# Nanobody replacements against a Myxococcota carrier domain-containing protein

The target was a carrier domain-containing protein from Myxococcota, possibly a single domain of it.

Target sequence: MSSELETQVTTLVAETIHESTGLEVDLTPETALIDEGYLDSLTVLQLFAKLQESFEIELDMDDLTEESFGSTKGIAALVAERRG

Starting nanobody, numbered sequentially along the chain: QVKLEESGGGLVQAGRSLRLSCAASEHLDSIILMGWFRQAPGKERESVAVIAIQYGTTSYADSVKGRFTISRDNAKKTLYLQMNSLKPEDTAVYYCAALDRGGRLSTSWGQGTQVTVSS

Predicted complex (target, then binder):
């Protein structure tokens, strides 16, 4: 069962990819973001900033891993962990 | 894995400036993001400034906007942080970090450089 947080994160990531690249992407929580080539350096920068702002969390550069940023499900799990 | 070495830290009076440097051991071809992070005693490490290496686009923590400037010189493989109008609250160990995509996504950290701002 998808969480409300997974849906929120999936929407945020799709919007960020669109803003940074112009691509309209149809993401699911399981979409392989890195393998599909959606995470260029501008997109990663914007996600780093937007996730911290939107969810009021602190992210470290160590948080940007294949496990966390490989999918929006992974990002949502990271956000949940940092919210406490 | 790129190796990073910070320099430029020290003890300065409030209101003064410092410039931090971060030398990278290898070419930055696969590096997508670099940044400065800081950790004060008893606190979690926080982002200060991050730069998208190929585009030059930057992002800053609200607490340093207008006072700190991140920049890079890709030919010299060096990242900089110009820190103006320093405050005692800026006292921390400052770390340089690089996000590498040359294989699996991985981060390299420097050893840190101490910045101490006295009132």
């Amino acid at each position: 069962m998808s969480s409300e947080l997974e849906t929120q994160v999936t929407t945020l990531v799709a919007e960020t990819i669109h803003e940074s690249t112009g691509l309209e992407v149809d993401l699911t929580p399981e979409t392989a973001l890195i393998d599909e080539g959606y995470l260029d350096s501008l997109t990663v920068l914007q996600l780093f900033a937007k996730l911290q702002e939107s969810f009021e969390i602190e992210l470290d550069m160590d948080d940007l891993t294949e496990e966390s940023f490989g999918s929006t499900k992974g990002i949502a799990a990271l956000v949940a962990e940092r919210r406490g | 894995q790129v190796k990073l070495e910070e320099s430029g830290g020290g003890l300065v009076q409030a209101g003064r400036s410092l410039r931090l440097s971060c030398a990278a051991s290898e070419h930055l071809d696969s590096i997508i993001l670099m940044g400065w992070f800081r950790q004060a005693p008893g606190k979690e490490r926080e982002s200060v400034a991050v730069i998208a290496i190929q585009y030059g686009t930057t992002s800053y923590a609200d607490s340093v906007k207008g006072r700190f400037t991140i920049s890079r010189d890709n030919a010299k493989k060096t990242l900089y942080l110009q820190m103006n109008s320093l405050k005692p609250e800026d006292t921390a160990v400052y770390y340089c970090a690089a996000l590498d995509r040359g294989g699996r996504l991985s981060t390299s950290w420097g050893q840190g450089t101490q910045v101490t701002v006295s009132s």

All structures and binding outcomes here came from computational prediction, with nothing measured in the lab.

## Leu99 to Asn

Replacing Leu99 with Asn in CDR3 of the starting nanobody, the initial template, was computed to be strongly unfavorable. The leucine had rested against target Met61 and Leu64, whereas the asparagine reached only Leu64. Binder Ser47 and Val50 also lost target Phe48, and binder Phe37 lost target Asp60. A new salt bridge from binder Arg104 to target Glu66 did not compensate. In this background, removing nonpolar surface beside the methionine appeared to loosen the surrounding interface.

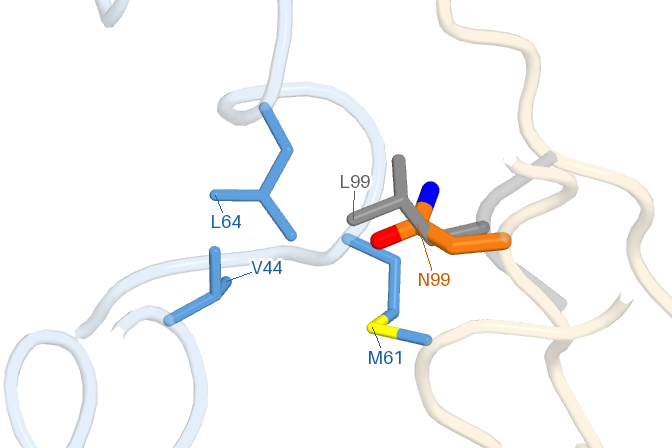
Leu99 to Asn beside target Val44, Met61 and Leu64, with the old side chain in gray, the new one in orange and target residues in blue. In every panel, a dashed line is a polar contact in that particular model; the description keeps to bonds found in a majority of the models.

## Ala52 to Ser and Leu99 to Asn

Combining Ala52 to Ser in CDR2 with Leu99 to Asn gave a candidate far inferior by the score. It had no reliable pose, so its contacts could not be read. In the template, the alanine lay against target Ser41 and Leu45. Since Asn99 had already been costly alone, this result said little about the serine.

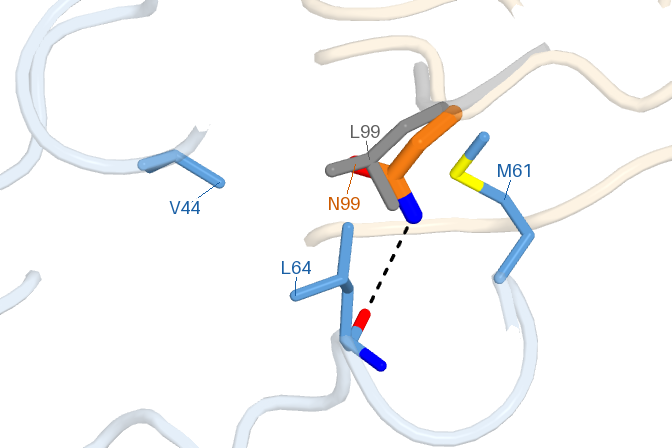
Leu99 to Asn near target Val44, Met61 and Leu64.

## Tyr55 to Leu and Thr107 to Lys

Predicted binding was sharply reduced by Tyr55 to Leu in CDR2 together with Thr107 to Lys in CDR3. The model could not place this candidate with confidence. The tyrosine had covered target Leu42, while the threonine both touched target Met61 and hydrogen-bonded to its backbone. A long, charged lysine would struggle to reproduce that short-range bond, although either replacement could have caused the loss.

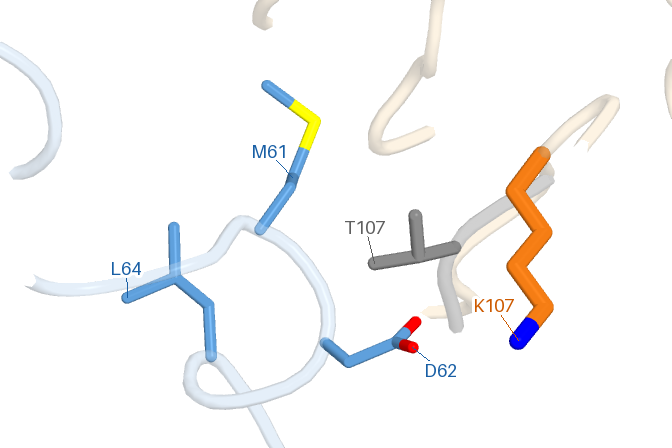
Thr107 to Lys, laid onto the template's pose, near target Met61, Asp62 and Leu64.

## Ala52 to Ile, Gly103 to Ala and Thr107 to Ile

The candidate carrying Ala52 to Ile, Gly103 to Ala and Thr107 to Ile was computed to be highly unfavorable. No dependable pose emerged. Ile52 added branched bulk where alanine had met target Ser41 and Leu45, and Ile107 had no hydroxyl to offer the backbone of target Met61. Gly103, in CDR3, had only grazed target Glu66, but alanine might have restricted the loop. These effects could not be separated.

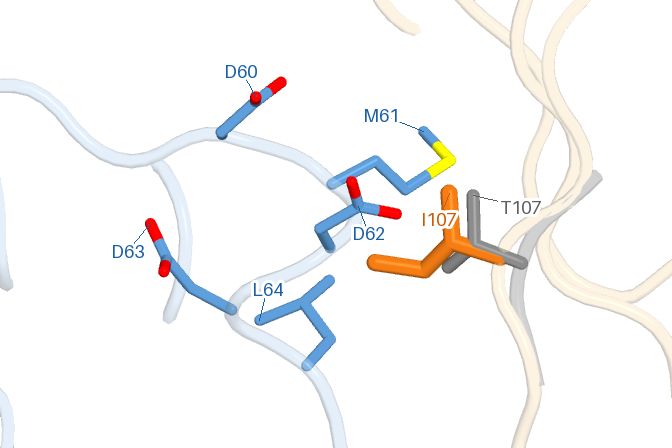
Thr107 to Ile, overlaid on the template's pose, beside target residues Asp60 through Leu64.

## Val50 to Arg

Val50 to Arg, a single replacement in CDR2, greatly reduced predicted binding. The valine had sat against target Leu45 and Phe48, two hydrophobic residues on the same face of a helix. The arginine candidate had no trustworthy pose. The likely difficulty was burying a charge against a surface that offered it no partner.

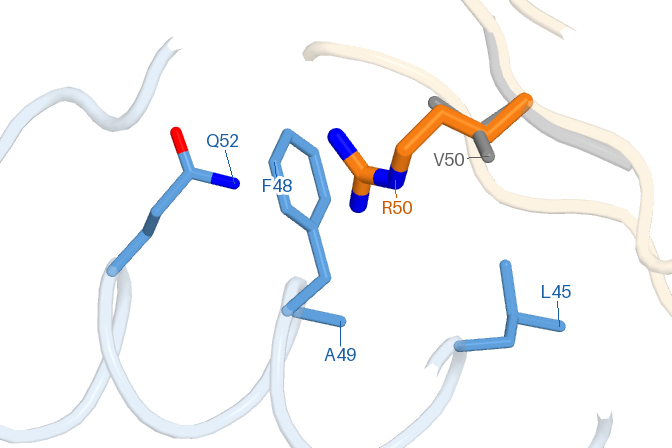
Val50 to Arg, placed in the template's pose, near target Leu45, Phe48, Ala49 and Gln52.

## Leu33 to Lys and Ala97 to Thr

With Leu33 to Lys in CDR1 and Ala97 to Thr in CDR3, the nanobody was much inferior by the score. It also docked differently. Leu33 had contacted target Val44 and Leu45, but Lys33 lay against target Gly37 and Asp40, hydrogen-bonding to the glycine's backbone. Ala97 had touched target Met61, whereas Thr97 hydrogen-bonded to target Ser41. The new polar bonds apparently did not make up for the hydrophobic fit of the original pose.

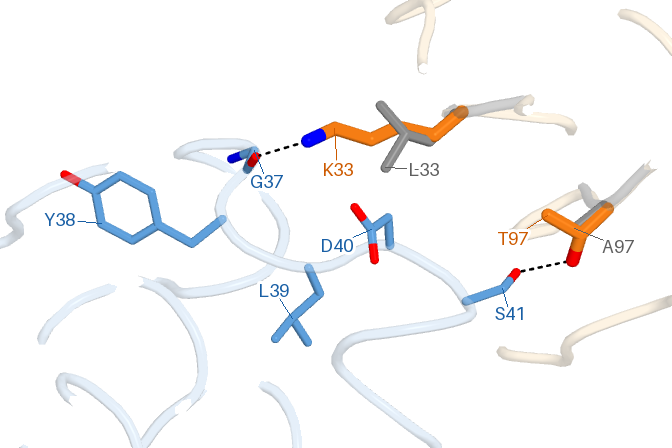
Leu33 to Lys and Ala97 to Thr, with the old binder laid onto the new pose, near target Gly37, Asp40 and Ser41.

## Ala52 to Pro

Changing Ala52 to Pro was computed to be very unfavorable. The alanine's methyl group had fitted against target Ser41 and Leu45, and with proline the placement of the binder became uncertain. Proline removes a backbone hydrogen-bond donor and adds a rigid ring, so it may have distorted CDR2 or crowded the target helix.

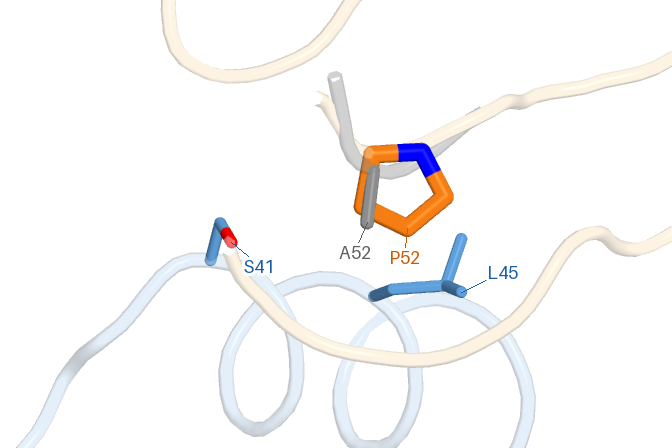
Ala52 to Pro, superposed on the template's pose, beside target Ser41 and Leu45.

## Gly35 to Arg and Thr57 to Ile

Predicted binding fell steeply with Gly35 to Arg in CDR1 and Thr57 to Ile in CDR2. This candidate yielded no credible pose. The glycine had made only marginal contact with target Met61, and the threonine had lain against target Leu42 and Leu45. A large charged side chain beside the methionine seemed the likelier problem, but neither replacement was tested alone.

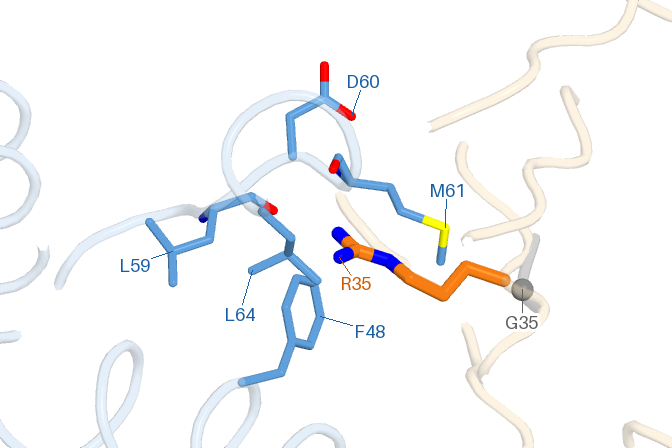
Gly35 to Arg, laid onto the template's pose, near target Phe48, Asp60, Met61 and Leu64.

## Ile32 to Phe, Thr57 to Val and Leu99 to Asn

The combination of Ile32 to Phe in CDR1, Thr57 to Val and Leu99 to Asn improved predicted binding, and this candidate became the template. Ile32 had touched only target Ser41, while the phenyl ring spread across Asp40, Ser41 and Val44. Val57 kept the contacts with target Leu42 and Leu45, presenting a methyl group in place of a hydroxyl. Asn99 now retained both target Met61 and Leu64 and hydrogen-bonded to the latter's backbone.

Elsewhere, binder Ser47 gained a hydrogen bond to target Gln52, binder Tyr55 reached target Asp40, and binder Leu105 reached target Ile34. Binder Val50 lost target Phe48, and binder Arg104 and Leu105 gave up interactions with target Glu66. No single replacement could be credited, but Asn99, costly by itself, was evidently acceptable in this company.

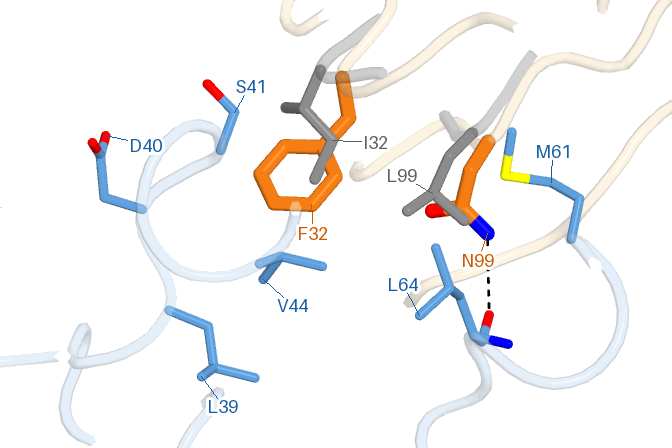
Ile32 to Phe and Leu99 to Asn, with target Asp40, Ser41, Val44, Met61 and Leu64.

## Leu33 to Val and Arg104 to Tyr

Pairing Leu33 to Val with Arg104 to Tyr in CDR3 was computed to be markedly unfavorable. The shorter valine touched target Ser41 and Met61 instead of Val44 and Leu45, and binder Val57 also lost target Leu45. Where the arginine had only brushed target Glu66, the tyrosine contacted Ile34 and Glu66 and hydrogen-bonded to Asp35. Uncovering the hydrophobic helix face may have outweighed these gains.

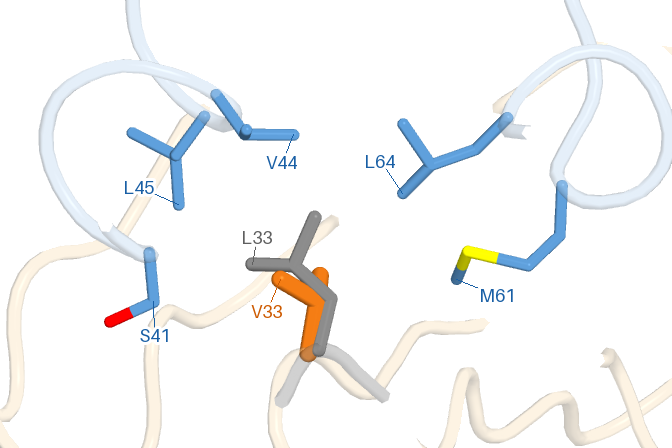
Leu33 to Val among target Ser41, Val44, Leu45, Met61 and Leu64.

## Val50 to Met

The single replacement Val50 to Met was superior by the score and was carried into the template. By this stage the valine contacted only target Leu45. Methionine exchanged that contact for target Phe48 and Met61, spanning two parts of the hydrophobic surface. Its flexible, uncharged chain probably filled space that valine could not reach, without the penalty of burying arginine's charge.

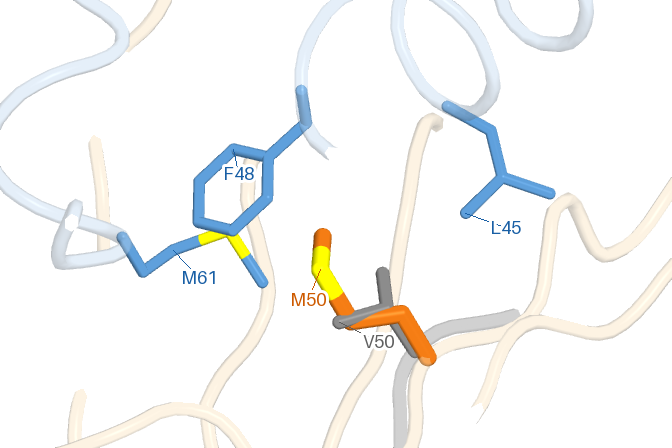
Val50 to Met with target Leu45, Phe48 and Met61.

## Ala52 to Ser and Ile53 to Thr

Predicted binding was essentially unchanged by Ala52 to Ser with Ile53 to Thr, both in CDR2, so the template was retained. Serine preserved the contact with target Ser41 and added a hydrogen bond to it, while neither residue at position 53 engaged the target consistently. Binder Leu33 gained contact with target Ser41, but binder Tyr55 lost its contact and hydrogen bond with target Asp40. The exchanges seemed to cancel, suggesting that position 52 tolerated a small polar side chain.

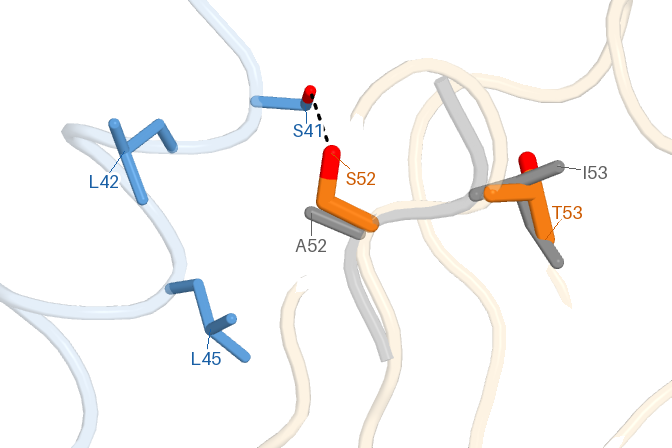
Ala52 to Ser and Ile53 to Thr near target Ser41, Leu42 and Leu45.

## Phe32 to Gln and Ala97 to Val

Phe32 to Gln together with Ala97 to Val produced a candidate far inferior by the score. Its pose could not be established. Glutamine removed the ring that had covered target Asp40, Ser41 and Val44, and valine added branching where alanine had met target Met61. Lost coverage and crowding were both plausible causes.

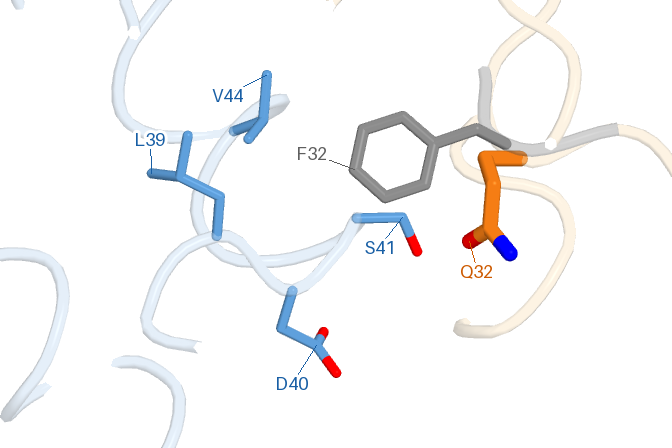
Phe32 to Gln, overlaid on the template's pose, near target Leu39, Asp40, Ser41 and Val44.

## Gly35 to Val, Met50 to Phe and Arg101 to Tyr

Introducing Gly35 to Val, Met50 to Phe and Arg101 to Tyr severely reduced predicted binding. No convincing pose was found. Both Gly35 and Met50 had faced target Met61, so a branched side chain and a rigid ring may have overfilled that region. Arg101, in CDR3, had only skimmed target Ile34 and Leu39, and the tyrosine's contribution remained unknown.

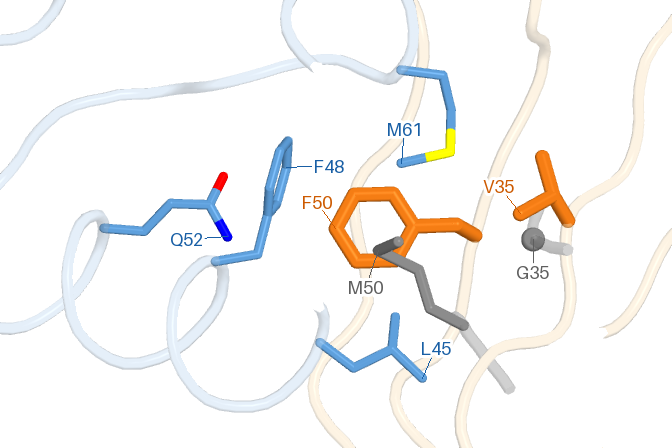
Met50 to Phe and Gly35 to Val near target Leu45, Phe48, Gln52 and Met61.

## Ala52 to Leu

On its own, Ala52 to Leu was computed to be strongly unfavorable. The template's alanine sat against target Ser41, and the leucine candidate could not be positioned reliably. Taken with the tolerance of serine and the poor results of the proline and isoleucine candidates, this suggested little room between CDR2 and the target helix.

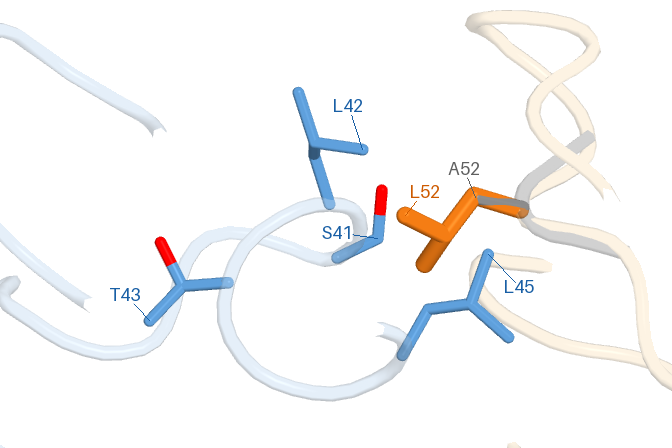
Ala52 to Leu, placed in the template's pose, beside target Ser41, Leu42, Thr43 and Leu45.

## Ser59 to Gln and Arg104 to Phe

Ser59 to Gln in CDR2 with Arg104 to Phe left predicted binding about level, and neither was adopted. Glutamine kept target Leu45 and added Ala49. The arginine had been at the fringe of target Thr65 and Glu66, whereas phenylalanine nestled among target Ile34, Leu39, Val44, Leu64, Thr65 and Phe69. However, binder Leu105 lost target Ile34 and Thr65, and binder Asn99 lost its packing with target Leu64. The ring seemed largely to take over surface that its neighbors had already covered.

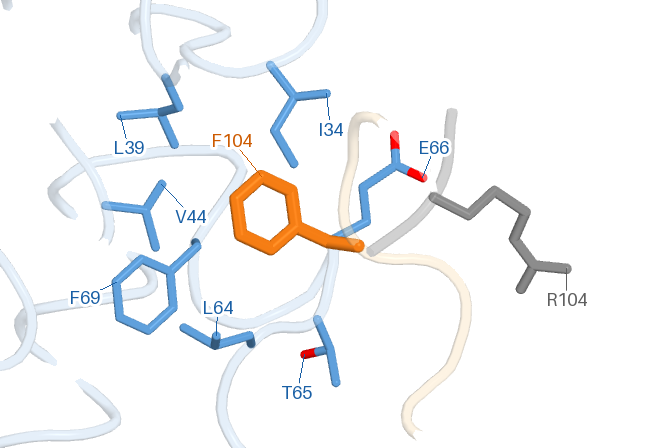
Arg104 to Phe among target Ile34, Leu39, Val44, Leu64, Thr65 and Phe69.

## Val57 to Thr and Asp100 to Pro

Reverting Val57 to Thr while changing Asp100 to Pro in CDR3 was decidedly inferior by the score, and by a wide margin. Threonine touched the same target residues, Leu42 and Leu45, and position 100 had no stable contact either way, so the direct contacts did not explain the result. Binder Asn99 lost its hydrogen bond to the target Leu64 backbone, possibly because the adjacent proline reshaped the loop. Binder Ser47 also lost target Phe48, and binder Tyr55 lost its packing with target Asp40.

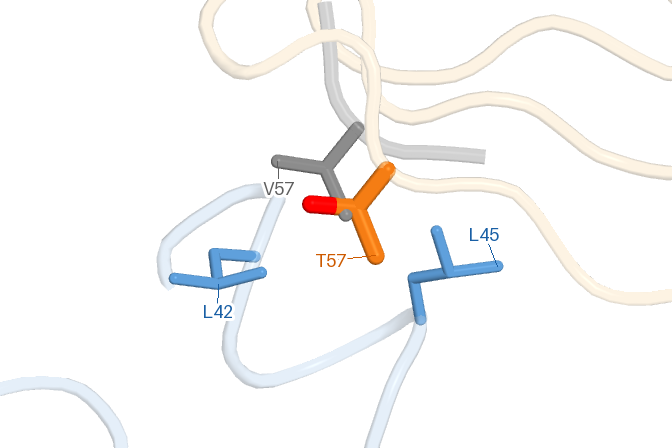
Val57 to Thr beside target Leu42 and Leu45.

## Ser30 to His and Arg101 to Leu

Ser30 to His in CDR1 combined with Arg101 to Leu was computed to be favorable, and both entered the template. Neither residue at position 30 held a steady contact with the target. Leucine settled against target Ile34, where arginine had made only glancing contact with Ile34 and Leu39. Matching a nonpolar side chain to this nonpolar patch was a reasonable explanation, though an indirect effect of the histidine could not be excluded.

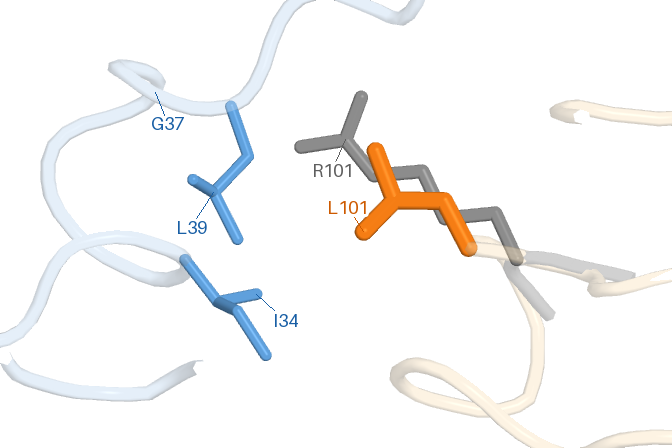
Arg101 to Leu near target Ile34, Gly37 and Leu39.

## Ala52 to Gly and Arg104 to Lys

With Ala52 to Gly and Arg104 to Lys, predicted binding was greatly reduced. Glycine lacked the methyl group that had met target Ser41, and it scarcely reached the helix. In this template Arg104 contacted target Ile34 and formed salt bridges with Asp35 and Glu66, but lysine held no lasting contact despite having the same charge. Binder Tyr55 lost target Asp40, binder Met50 shifted from target Met61 to Leu45, and binder Leu101 gained target Leu64 and Thr65. Either replacement could have driven the decline.

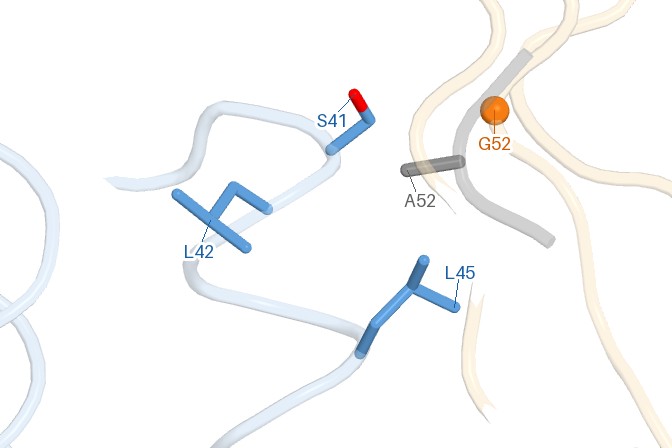
Ala52 to Gly beside target Ser41, Leu42 and Leu45.

## The resulting design

The best design overall carried Ser30 to His, Ile32 to Phe, Val50 to Met, Thr57 to Val, Leu99 to Asn and Arg101 to Leu. It was far superior to the starting nanobody by the score, and its interface was predicted with confidence.

Final sequence: QVKLEESGGGLVQAGRSLRLSCAASEHLDHIFLMGWFRQAPGKERESVAMIAIQYGVTSYADSVKGRFTISRDNAKKTLYLQMNSLKPEDTAVYYCAANDLGGRLSTSWGQGTQVTVSS

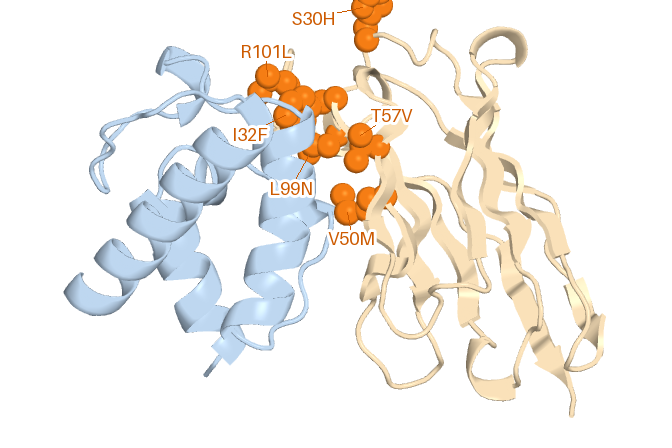
The whole final complex, with the target in pale blue, the binder in pale orange and side chains that differed from the start as orange spheres.

## What the predictions favored on this target

The predictions favored continuous nonpolar coverage of the target helix bearing Ser41, Leu42, Val44, Leu45 and Phe48, and of nearby Met61. On the binder, this came from aromatic rings at 32, 37 and 55, leucine at 33 and valine at 57. The clearest individual gain was a flexible, uncharged methionine at 50. Binder position 52 needed to be small, with alanine or serine accommodated. Gly35 and Ala97, both beside target Met61, were best left small, although they were only changed in combinations.

In CDR3, binder Leu101 and Leu105 covered target Ile34, with Leu105 extending to Leu64 and Phe69. Binder Asn99 and Thr107 hydrogen-bonded to the target backbone at Leu64 and Met61, respectively, though the asparagine's value depended on its background. Around this core, binder Arg45 paired with target Asp60 and Asp62, and binder Trp109 hydrogen-bonded to target Asp62. Binder Arg104 paired with target Asp35 and Glu66, but a candidate with phenylalanine there scored similarly on an earlier template. Binder Glu46 remained close to the like-charged target Glu58 and was never varied.

The predictions argued against charge in the hydrophobic center and against bulk or proline at binder position 52. With less certainty, they also disfavored shortening binder Leu33, removing the ring of Phe32 or the hydroxyl of Thr107, and placing proline after Asn99. New contacts were not enough when they displaced existing ones, so the favored designs extended coverage while keeping the central packing intact.